# A nanobody against a heavy-metal-associated domain protein

The target was a heavy-metal-associated domain-containing protein from Sphingobacteriaceae, possibly just one domain of the full protein. The binder was a 124-residue nanobody.

Target sequence: MDVLIFKTSVATPGQASRLQPLLSALADIKQYTFDLEDCDRVLRIVSSRIEPQTINHILRIAGFSCEELK

Starting nanobody: DVQLVESGGGLVQPGGSLRLSCAASGFTSSRYVIGWFRQAPGKEREFIGAINWSGGRTYYAVSEKGRFTISRDNSKNTLYLQMNSLRPEDTAVYYCAAKLKGFPRRTVSYYEYWGQGTLVTVSS

In silico complex, binder last:
């Protein structure tokens, strides 16, 4: 299991909810959480084999910035 | 190689102030939160507050509102806990600890790295 941490531009719970169908469609994501109180508006993903670039792509298509915190 | 080292503990009179330091080394990314905890004799570790390593945003336990301030020295990889208006019930070993962002800030079990602690004694 890998933990991926991203800084995002997702600002509201409503915006986070719109991403749920896209993220839930990825079988390799075991769980994810938005921490919108964090100044980086963090997305945490627990996955078996997801490349960070896949997450970046999904958020970008939905109109949000996304940068992995390494 | 992540290391956290607390310092600055000691004996202080009630009503006094003390500044604790947490020297952090080996952190390779902005993905960590550093928290301050304390443990009084016979009690469980208690969350005081936390700071994002990269953004400087602070979070405090409701019970510590107004007396304690967490800050960071950007040039020294060091965090501080400024404690004012100290009371005998603040006597405890104070720890700094680090966890990944996105996990609950108040939950001891998510903190992966811990310092050895520094003792603060508040007594007349």
């Amino acid at each position: 299991m890998d933990v991926l941490i991203f800084k995002t531009s997702v600002a509201t719970p409503g915006q986070a909810s719109r991403l749920q169908p896209l993220l839930s469609a990825l079988a390799d994501i075991k769980q994810y959480t938005f921490d919108l109180e964090d100044c980086d508006r963090v997305l945490r993903i627990v996955s078996s084999r997801i490349e960070p670039q896949t997450i970046n792509h999904i958020l970008r298509i939905a109109g949000f910035s996304c940068e992995e915190l390494k | 190689d992540v290391q956290l080292v607390e310092s600055g503990g000691g004996l202080v009179q009630p009503g006094g102030s003390l500044r604790l330091s947490c020297a952090a080394s080996g952190f390779t990314s902005s993905r960590y939160v550093i928290g301050w905890f304390r443990q009084a004799p016979g009690k469980e570790r208690e969350f005081i507050g936390a700071i994002n390593w990269s953004g400087g945003r602070t979070y405090y336990a409701v019970s510590e509102k107004g007396r304690f301030t967490i800050s960071r020295d950007n040039s020294k990889n060091t965090l501080y806990l400024q404690m004012n208006s100290l009371r005998p019930e603040d006597t405890a070993v104070y720890y700094c600890a680090a966890k990944l962002k996105g996990f609950p800030r108040r939950t001891v079990s998510y903190y992966e790295y811990w310092g050895q602690g520094t003792l603060v004694t508040v007594s007349s």

The site on the target combined strand residues V3, I5, T33, D35, V42 and R44 with an acidic loop, E37-D38-C39-D40, and the C-terminal L69 and K70. Numbering runs sequentially along each chain and follows no antibody scheme. All structures and effects described here were computed, and none was measured by experiment.

## The binder's CDR loops

Trial 1 made three mutations in CDR3, K99S, K101D and T107S. The starting nanobody could not be placed reliably on the target, so the original residues had no assignable partners. In this variant, the predicted bond with the target was weaker than in the starting design, which remained the running best. The variant's placement was uncertain too. Losing positive charge may be unhelpful near an acidic loop, but no contacts were available to support that idea.

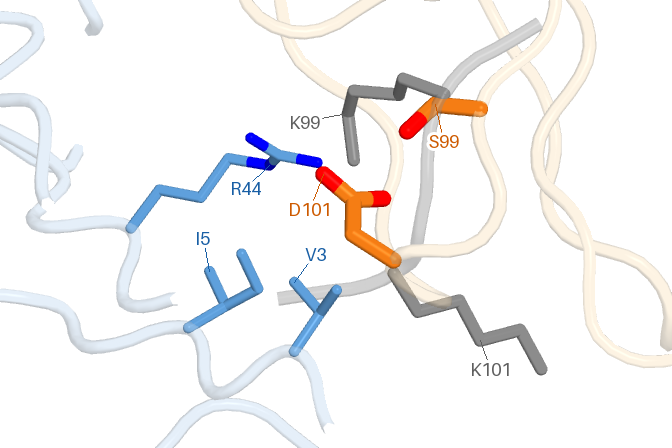
K101D and K99S with target V3, I5 and R44, the old binder laid onto the new pose, with old side chains in gray, new ones in orange and target residues in blue. These views use one predicted model apiece and draw its polar contacts as dashes; the discussion ignores those that don't recur across predictions.

Trial 2 paired G102L with R105G, again at CDR3 positions with unknown partners. Carrying these, the binder formed a modelled interaction weaker than that of the running best. No dependable binding mode emerged to show which mutation was responsible.

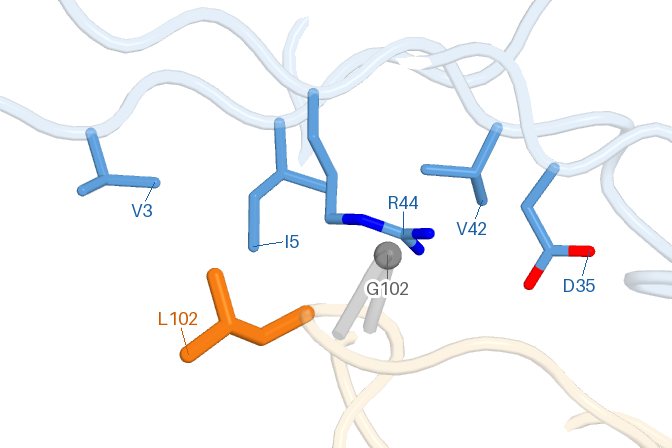
G102L with target V3, I5, D35, V42 and R44.

Trial 3 replaced an arginine in each CDR, through R31W, R57K and R105K. Predicted affinity for the target was reduced. The lysines kept their positions charged while the tryptophan did not, but with the geometry unresolved, the loss could not be traced to any one change.

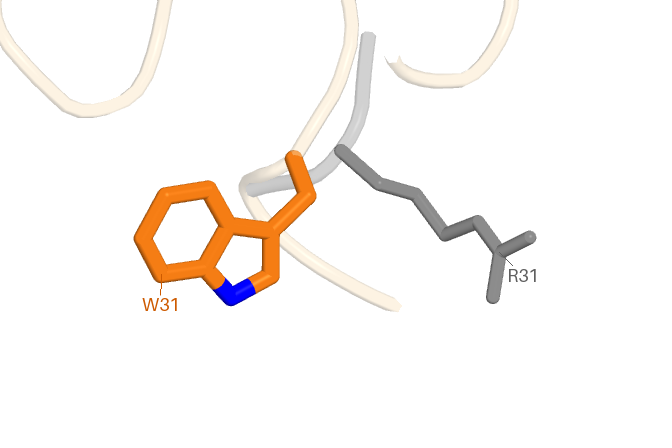
R31W, with the old binder laid onto the new pose and no target residue near enough to draw.

Trial 4 made Y59L alone, exchanging a CDR2 tyrosine for a smaller side chain with no hydroxyl. With this mutation, the computed affinity stayed about where it was. The binder still had no well-defined position, and the mutation was not kept.

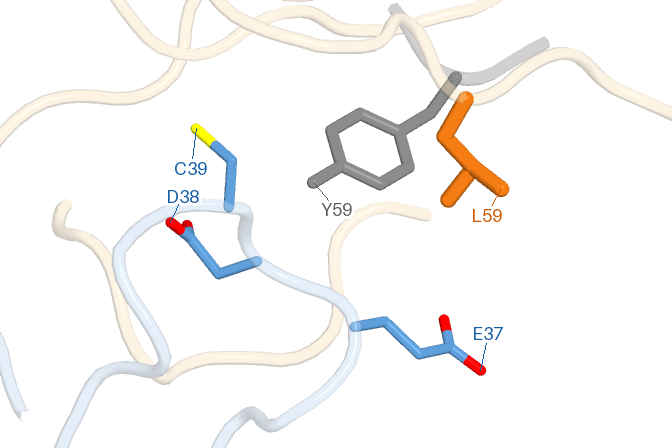
Y59L with target E37, D38 and C39.

Trial 5 put tyrosines into CDR2 and CDR3 with N52Y and G102Y. Predicted binding suffered. Both mutations added considerable bulk, although the model was too uncertain to show whether crowding was the cause.

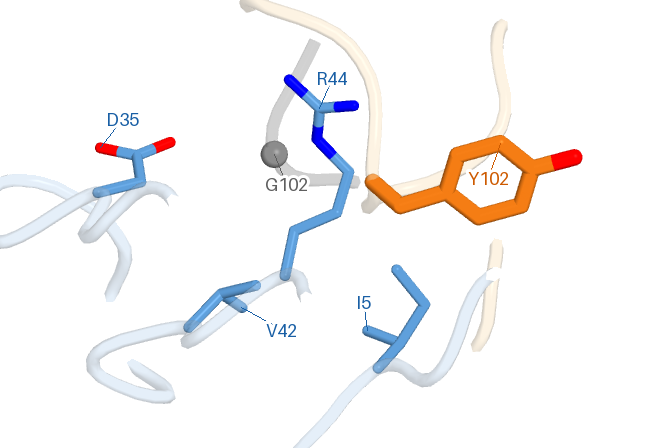
G102Y with target I5, D35, V42 and R44.

Trial 6 combined N52Y with S30L in CDR1 and R105N in CDR3. Once these were made, the binder was expected to grip the target more loosely than the running best. N52Y had now appeared in two poorer variants, but never alone and never with interpretable contacts.

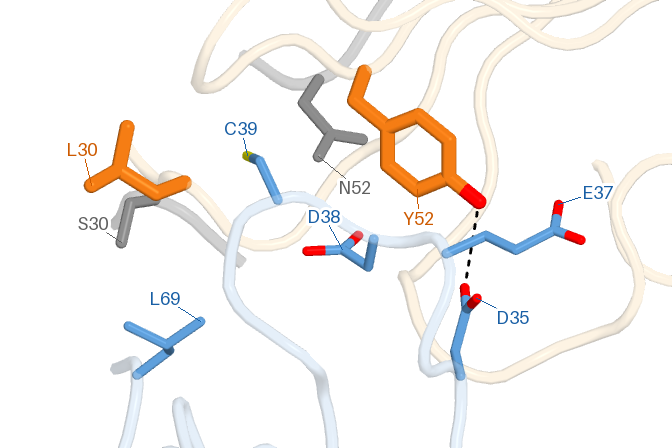
N52Y and S30L with target D35, E37, D38, C39 and L69.

Trial 7 introduced long polar side chains with N52K and G102Q. In this variant, the computed bond with the target was weaker than in the running best. The placement remained doubtful, so the result suggested only that extra positive charge did not guarantee a gain.

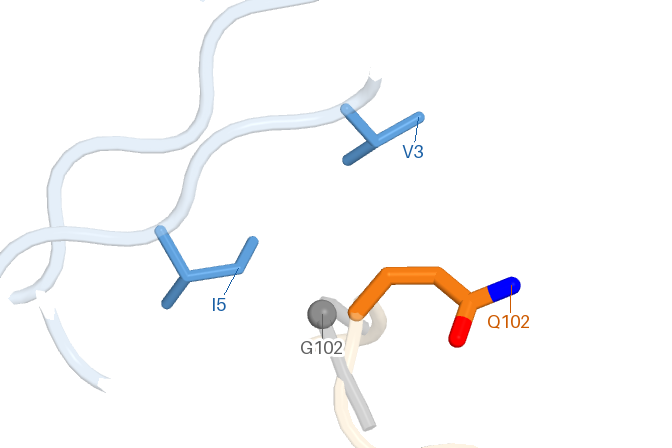
G102Q with target V3 and I5, the old binder laid onto the new pose.

Trial 8 made R57Y, trading a CDR2 charge with no known partner for an aromatic ring. Carrying it, the binder formed a weaker predicted interaction than the running best, which was still the starting design. There were no trustworthy contacts to explain why.

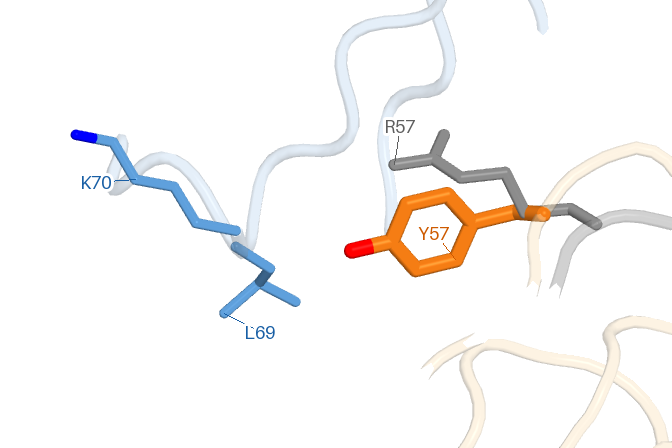
R57Y with target L69 and K70, the old binder laid onto the new pose.

Trial 9 changed neighbouring CDR3 residues with F103L and P104D, neither of which had an assignable contact beforehand. Predicted affinity was greatly improved, and this variant became the running best. The binder now took up a credible position, with its L103 lying against target R44, while its D104 made no lasting contact. Leucine may have fitted the arginine's aliphatic stem better than phenylalanine, or removing proline may have let the loop adopt a more suitable shape. Neither mutation was tested alone, so the credit belonged to the pair.

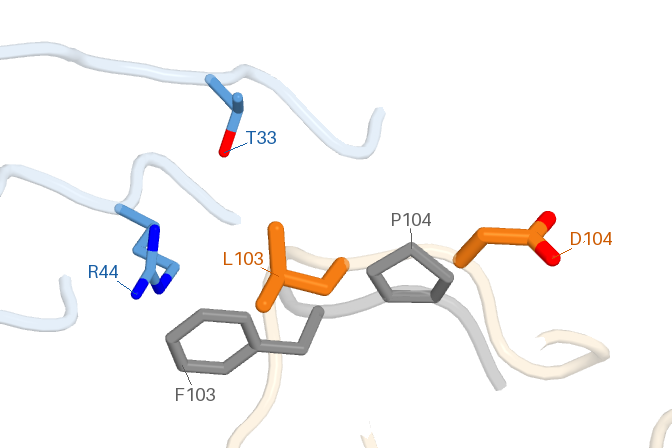
F103L and P104D with target T33 and R44.

## The target's acidic loop

Trial 10 made Y59L in this new background, where binder Y59 rested against target E37 and hydrogen-bonded to its backbone. With the mutation, the modelled affinity fell, and the running best stood. L59 had no persistent contact with the target, and binder R57 also lost its packing against target C39. Leucine is shorter and its side chain cannot hydrogen-bond, which probably loosened this edge of the interface.

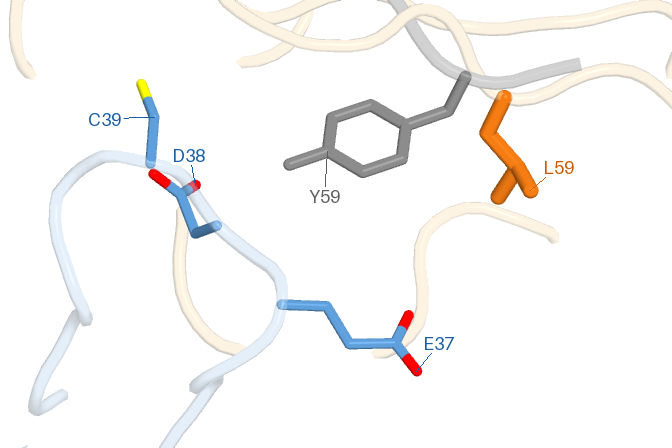
Y59L beside target E37, D38 and C39.

Trial 11 combined V33H, G55S and Y59L. In the running best, V33 of CDR1 had no stable partner, G55 of CDR2 only grazed target C39, and Y59 held target E37 as before. Predicted binding improved, and all three mutations were carried forward.

The new H33 hydrogen-bonded to target D38, while S55 just brushed target C39 and L59 scarcely reached target E37. The surrounding polar network also rearranged. Binder N52 gained a hydrogen bond to target D40, and binder R106 gained a salt bridge to target E37. Meanwhile, binder R57 lost its hydrogen bond to the backbone of target E37, and binder R105 lost its salt bridges to target D35 and D38. Since Y59L alone had just been unfavourable, its companions presumably compensated. H33 was the most visible candidate, but this trial did not isolate it.

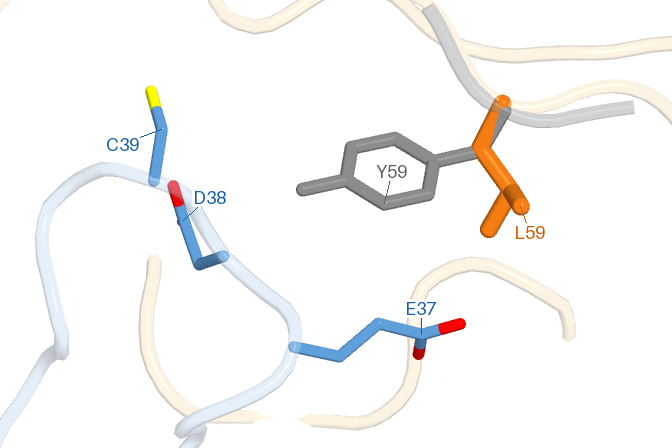
Y59L in the triple variant, with target E37, D38 and C39.

Trial 12 made R105S, at a CDR3 arginine that formed a salt bridge with target E37. Once it was made, the binder was predicted to hold the target far more loosely than the running best did, and it could no longer be placed with confidence. Serine has neither the charge nor the reach of arginine, so R105 probably helped anchor CDR3 to the acidic loop.

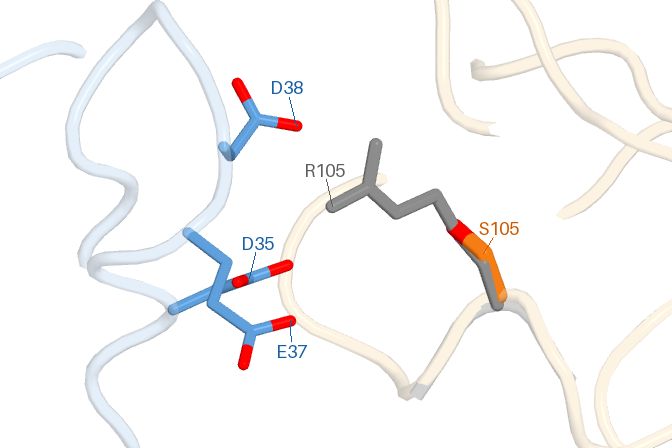
R105S with target D35, E37 and D38.

Trial 13 paired K101Y with R105H. Binder K101 had formed a salt bridge with target D40 and lain against target V42, while binder R105 paired with target E37. In this variant, the modelled bond was far weaker than in the running best, and the binding mode became uncertain. Tyrosine is neutral and histidine mostly so, making lost charge pairing the likely reason. Because changing R105 alone had already been very costly, the separate cost of K101Y remained unknown.

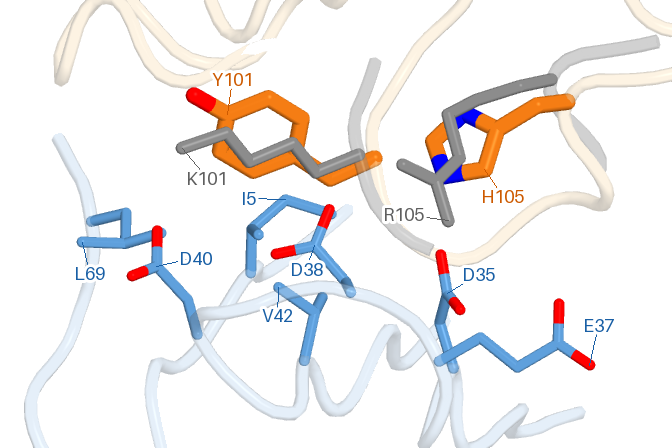
K101Y and R105H with target I5, D35, E37, D38, D40, V42 and L69.

## CDR1 and CDR3 along the strands and flanking loops

Trial 14 made R31L in CDR1. The arginine had hydrogen-bonded to the backbone of target V3 and L69 and packed against target L69 and K70. Carrying leucine, the binder formed a far weaker predicted interaction than the running best. L31 still touched target L69 and K70 and also reached target I5, but the hydrogen bonds were gone, and binder L100 lost its contact with target V3. Although this patch has hydrophobic side chains, its exposed backbone apparently called for a hydrogen-bond donor as well.

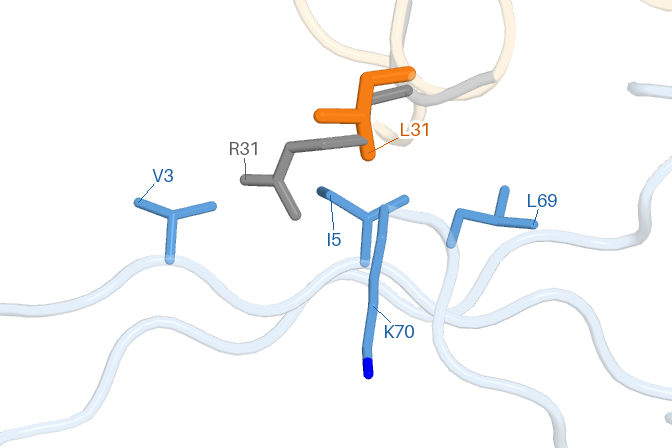
R31L with target V3, I5, L69 and K70.

Trial 15 made L103E, at the CDR3 leucine lying against target R44. Computed affinity was reduced, so leucine stayed. The glutamate kept the packing and even added a salt bridge to target R44, so the contacts alone did not explain the loss. Perhaps the ion pair failed to repay the cost of stripping water from a carboxylate, or another negative charge was unwelcome near an acidic site.

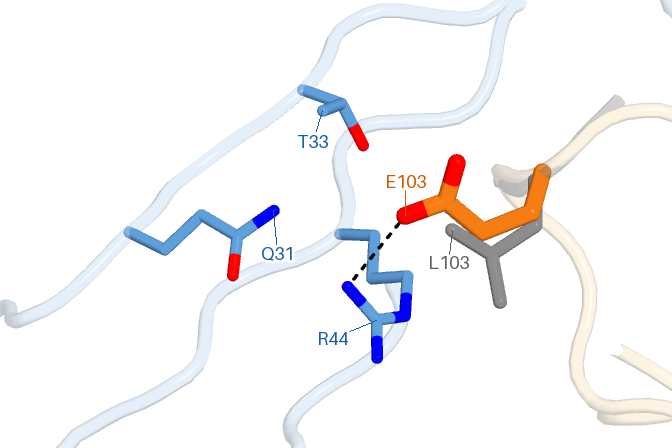
L103E with target Q31, T33 and R44.

Trial 16 made I34L, at a CDR1 residue with no consistent target contact. With this mutation, predicted affinity rose, and the variant became the running best. L34 had no consistent contact either, so any explanation was indirect. This position usually points into a nanobody's core, and repacking there may have adjusted how the binder presented R31 and H33.

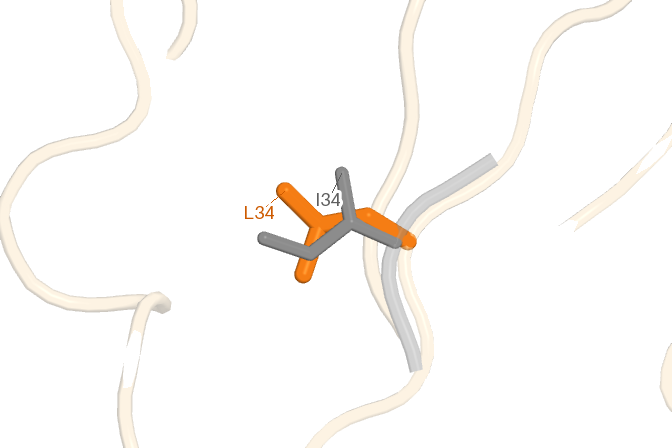
I34L, with no target residue near enough to draw.

Trial 17 made S30R, where the CDR1 serine sat against target L69. Modelled binding was essentially unaffected, and serine was retained. R30 preserved that contact and added a salt bridge to target E67. An ion pair at the rim of an interface competes with water and restrains a flexible side chain, which may have cancelled its benefit.

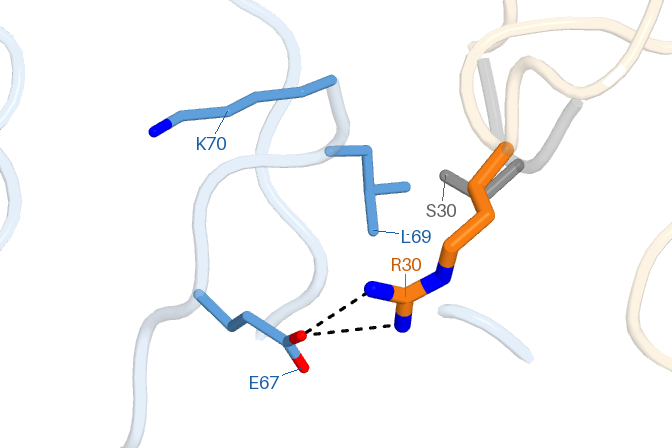
S30R with target E67, L69 and K70.

Trial 18 combined G102I and R106W in CDR3. The backbone of G102 had hydrogen-bonded to target T33, and R106 had formed a salt bridge with target E37. Once both were made, the binder was expected to grip far more loosely than the running best, and its position was no longer well defined. A branched side chain may have crowded the target's strands or distorted the loop, while tryptophan could not replace the charge. Either change, or both, could have been responsible.

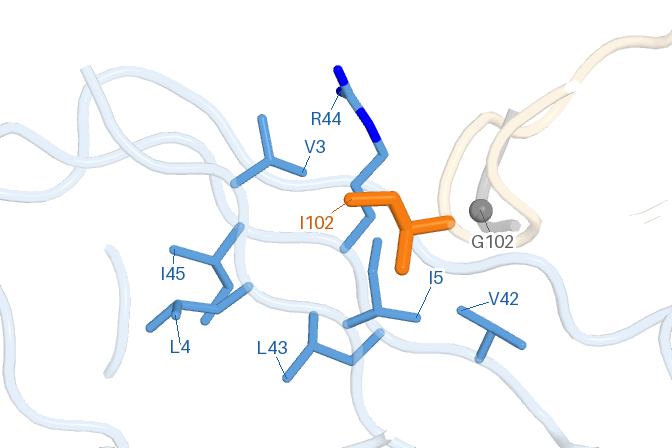
G102I with target V3, L4, I5, V42, L43, R44 and I45, the variant laid onto the earlier design's pose.

Trial 19 made H33I, at the CDR1 histidine that hydrogen-bonded to target D38. In this variant, the predicted bond with the target was far weaker than in the running best. I33 made only glancing contact with the aspartate. Like the original valine, isoleucine offers a carboxylate no hydrogen bond, which supported the inference that a polar partner for target D38 mattered here.

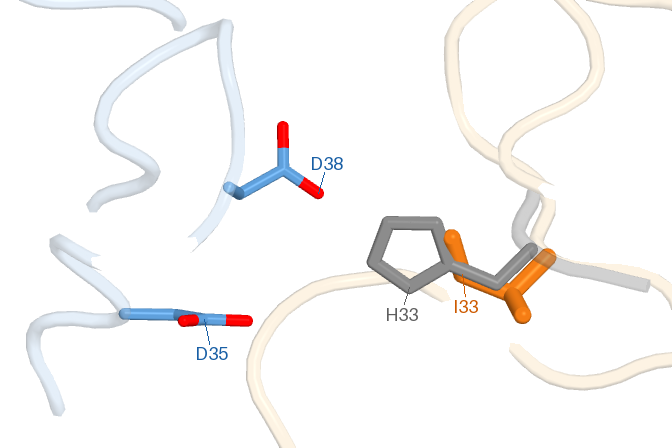
H33I with target D35 and D38.

## The whole interface

The best design overall came from trial 16 and carried V33H, I34L, G55S, Y59L, F103L and P104D. It was predicted to bind far better than the starting nanobody, with moderate confidence in the modelled interface.

Final nanobody: DVQLVESGGGLVQPGGSLRLSCAASGFTSSRYHLGWFRQAPGKEREFIGAINWSSGRTLYAVSEKGRFTISRDNSKNTLYLQMNSLRPEDTAVYYCAAKLKGLDRRTVSYYEYWGQGTLVTVSS

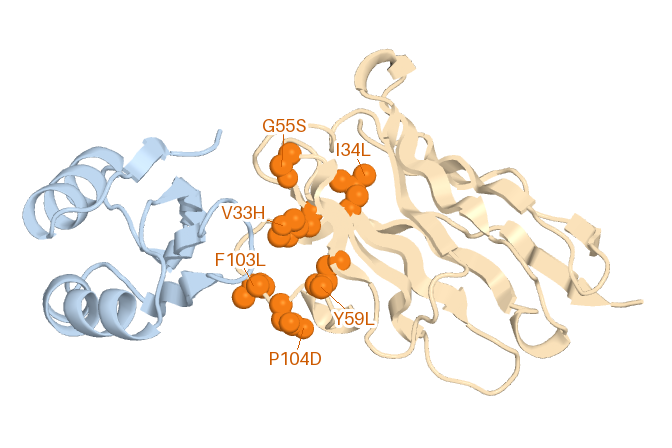
The whole final complex, with the target in pale blue, the binder in pale orange and side chains that differ from the start as orange spheres.

The predictions favoured a binder that met the target's acidic loop with positive charges and hydrogen-bond donors. Binder R105 and R106 paired with target E37, and binder K101 paired with target D40 while lying against target V42. Binder H33 hydrogen-bonded to target D38, binder N52 did so to target D38 and D40, and binder R57 rested on target C39. Single mutations supported arginine at 105 and histidine at 33 most directly, whereas the evidence for K101, R106 and N52 came from contacts and combined changes.

Along the strands and C-terminus, the models favoured close packing together with backbone hydrogen bonds. Binder position 31 did best with arginine, a long donor that reached the backbone of target V3 and L69, with binder S30 and L100 packing nearby. Leucine at binder 103 suited target R44 better than glutamate. Glycine was the safest choice at binder 102, beside target T33, although every replacement came with other mutations. Behind the contact surface, leucine was preferred to isoleucine at binder 34.

The predictions argued against removing positive charge from CDR3, putting purely hydrophobic side chains at binder 31 or 33, or making Y59L on its own. They also gave no reason to pursue salt bridges for their own sake, since those added to target R44 and E67 brought no computed gain.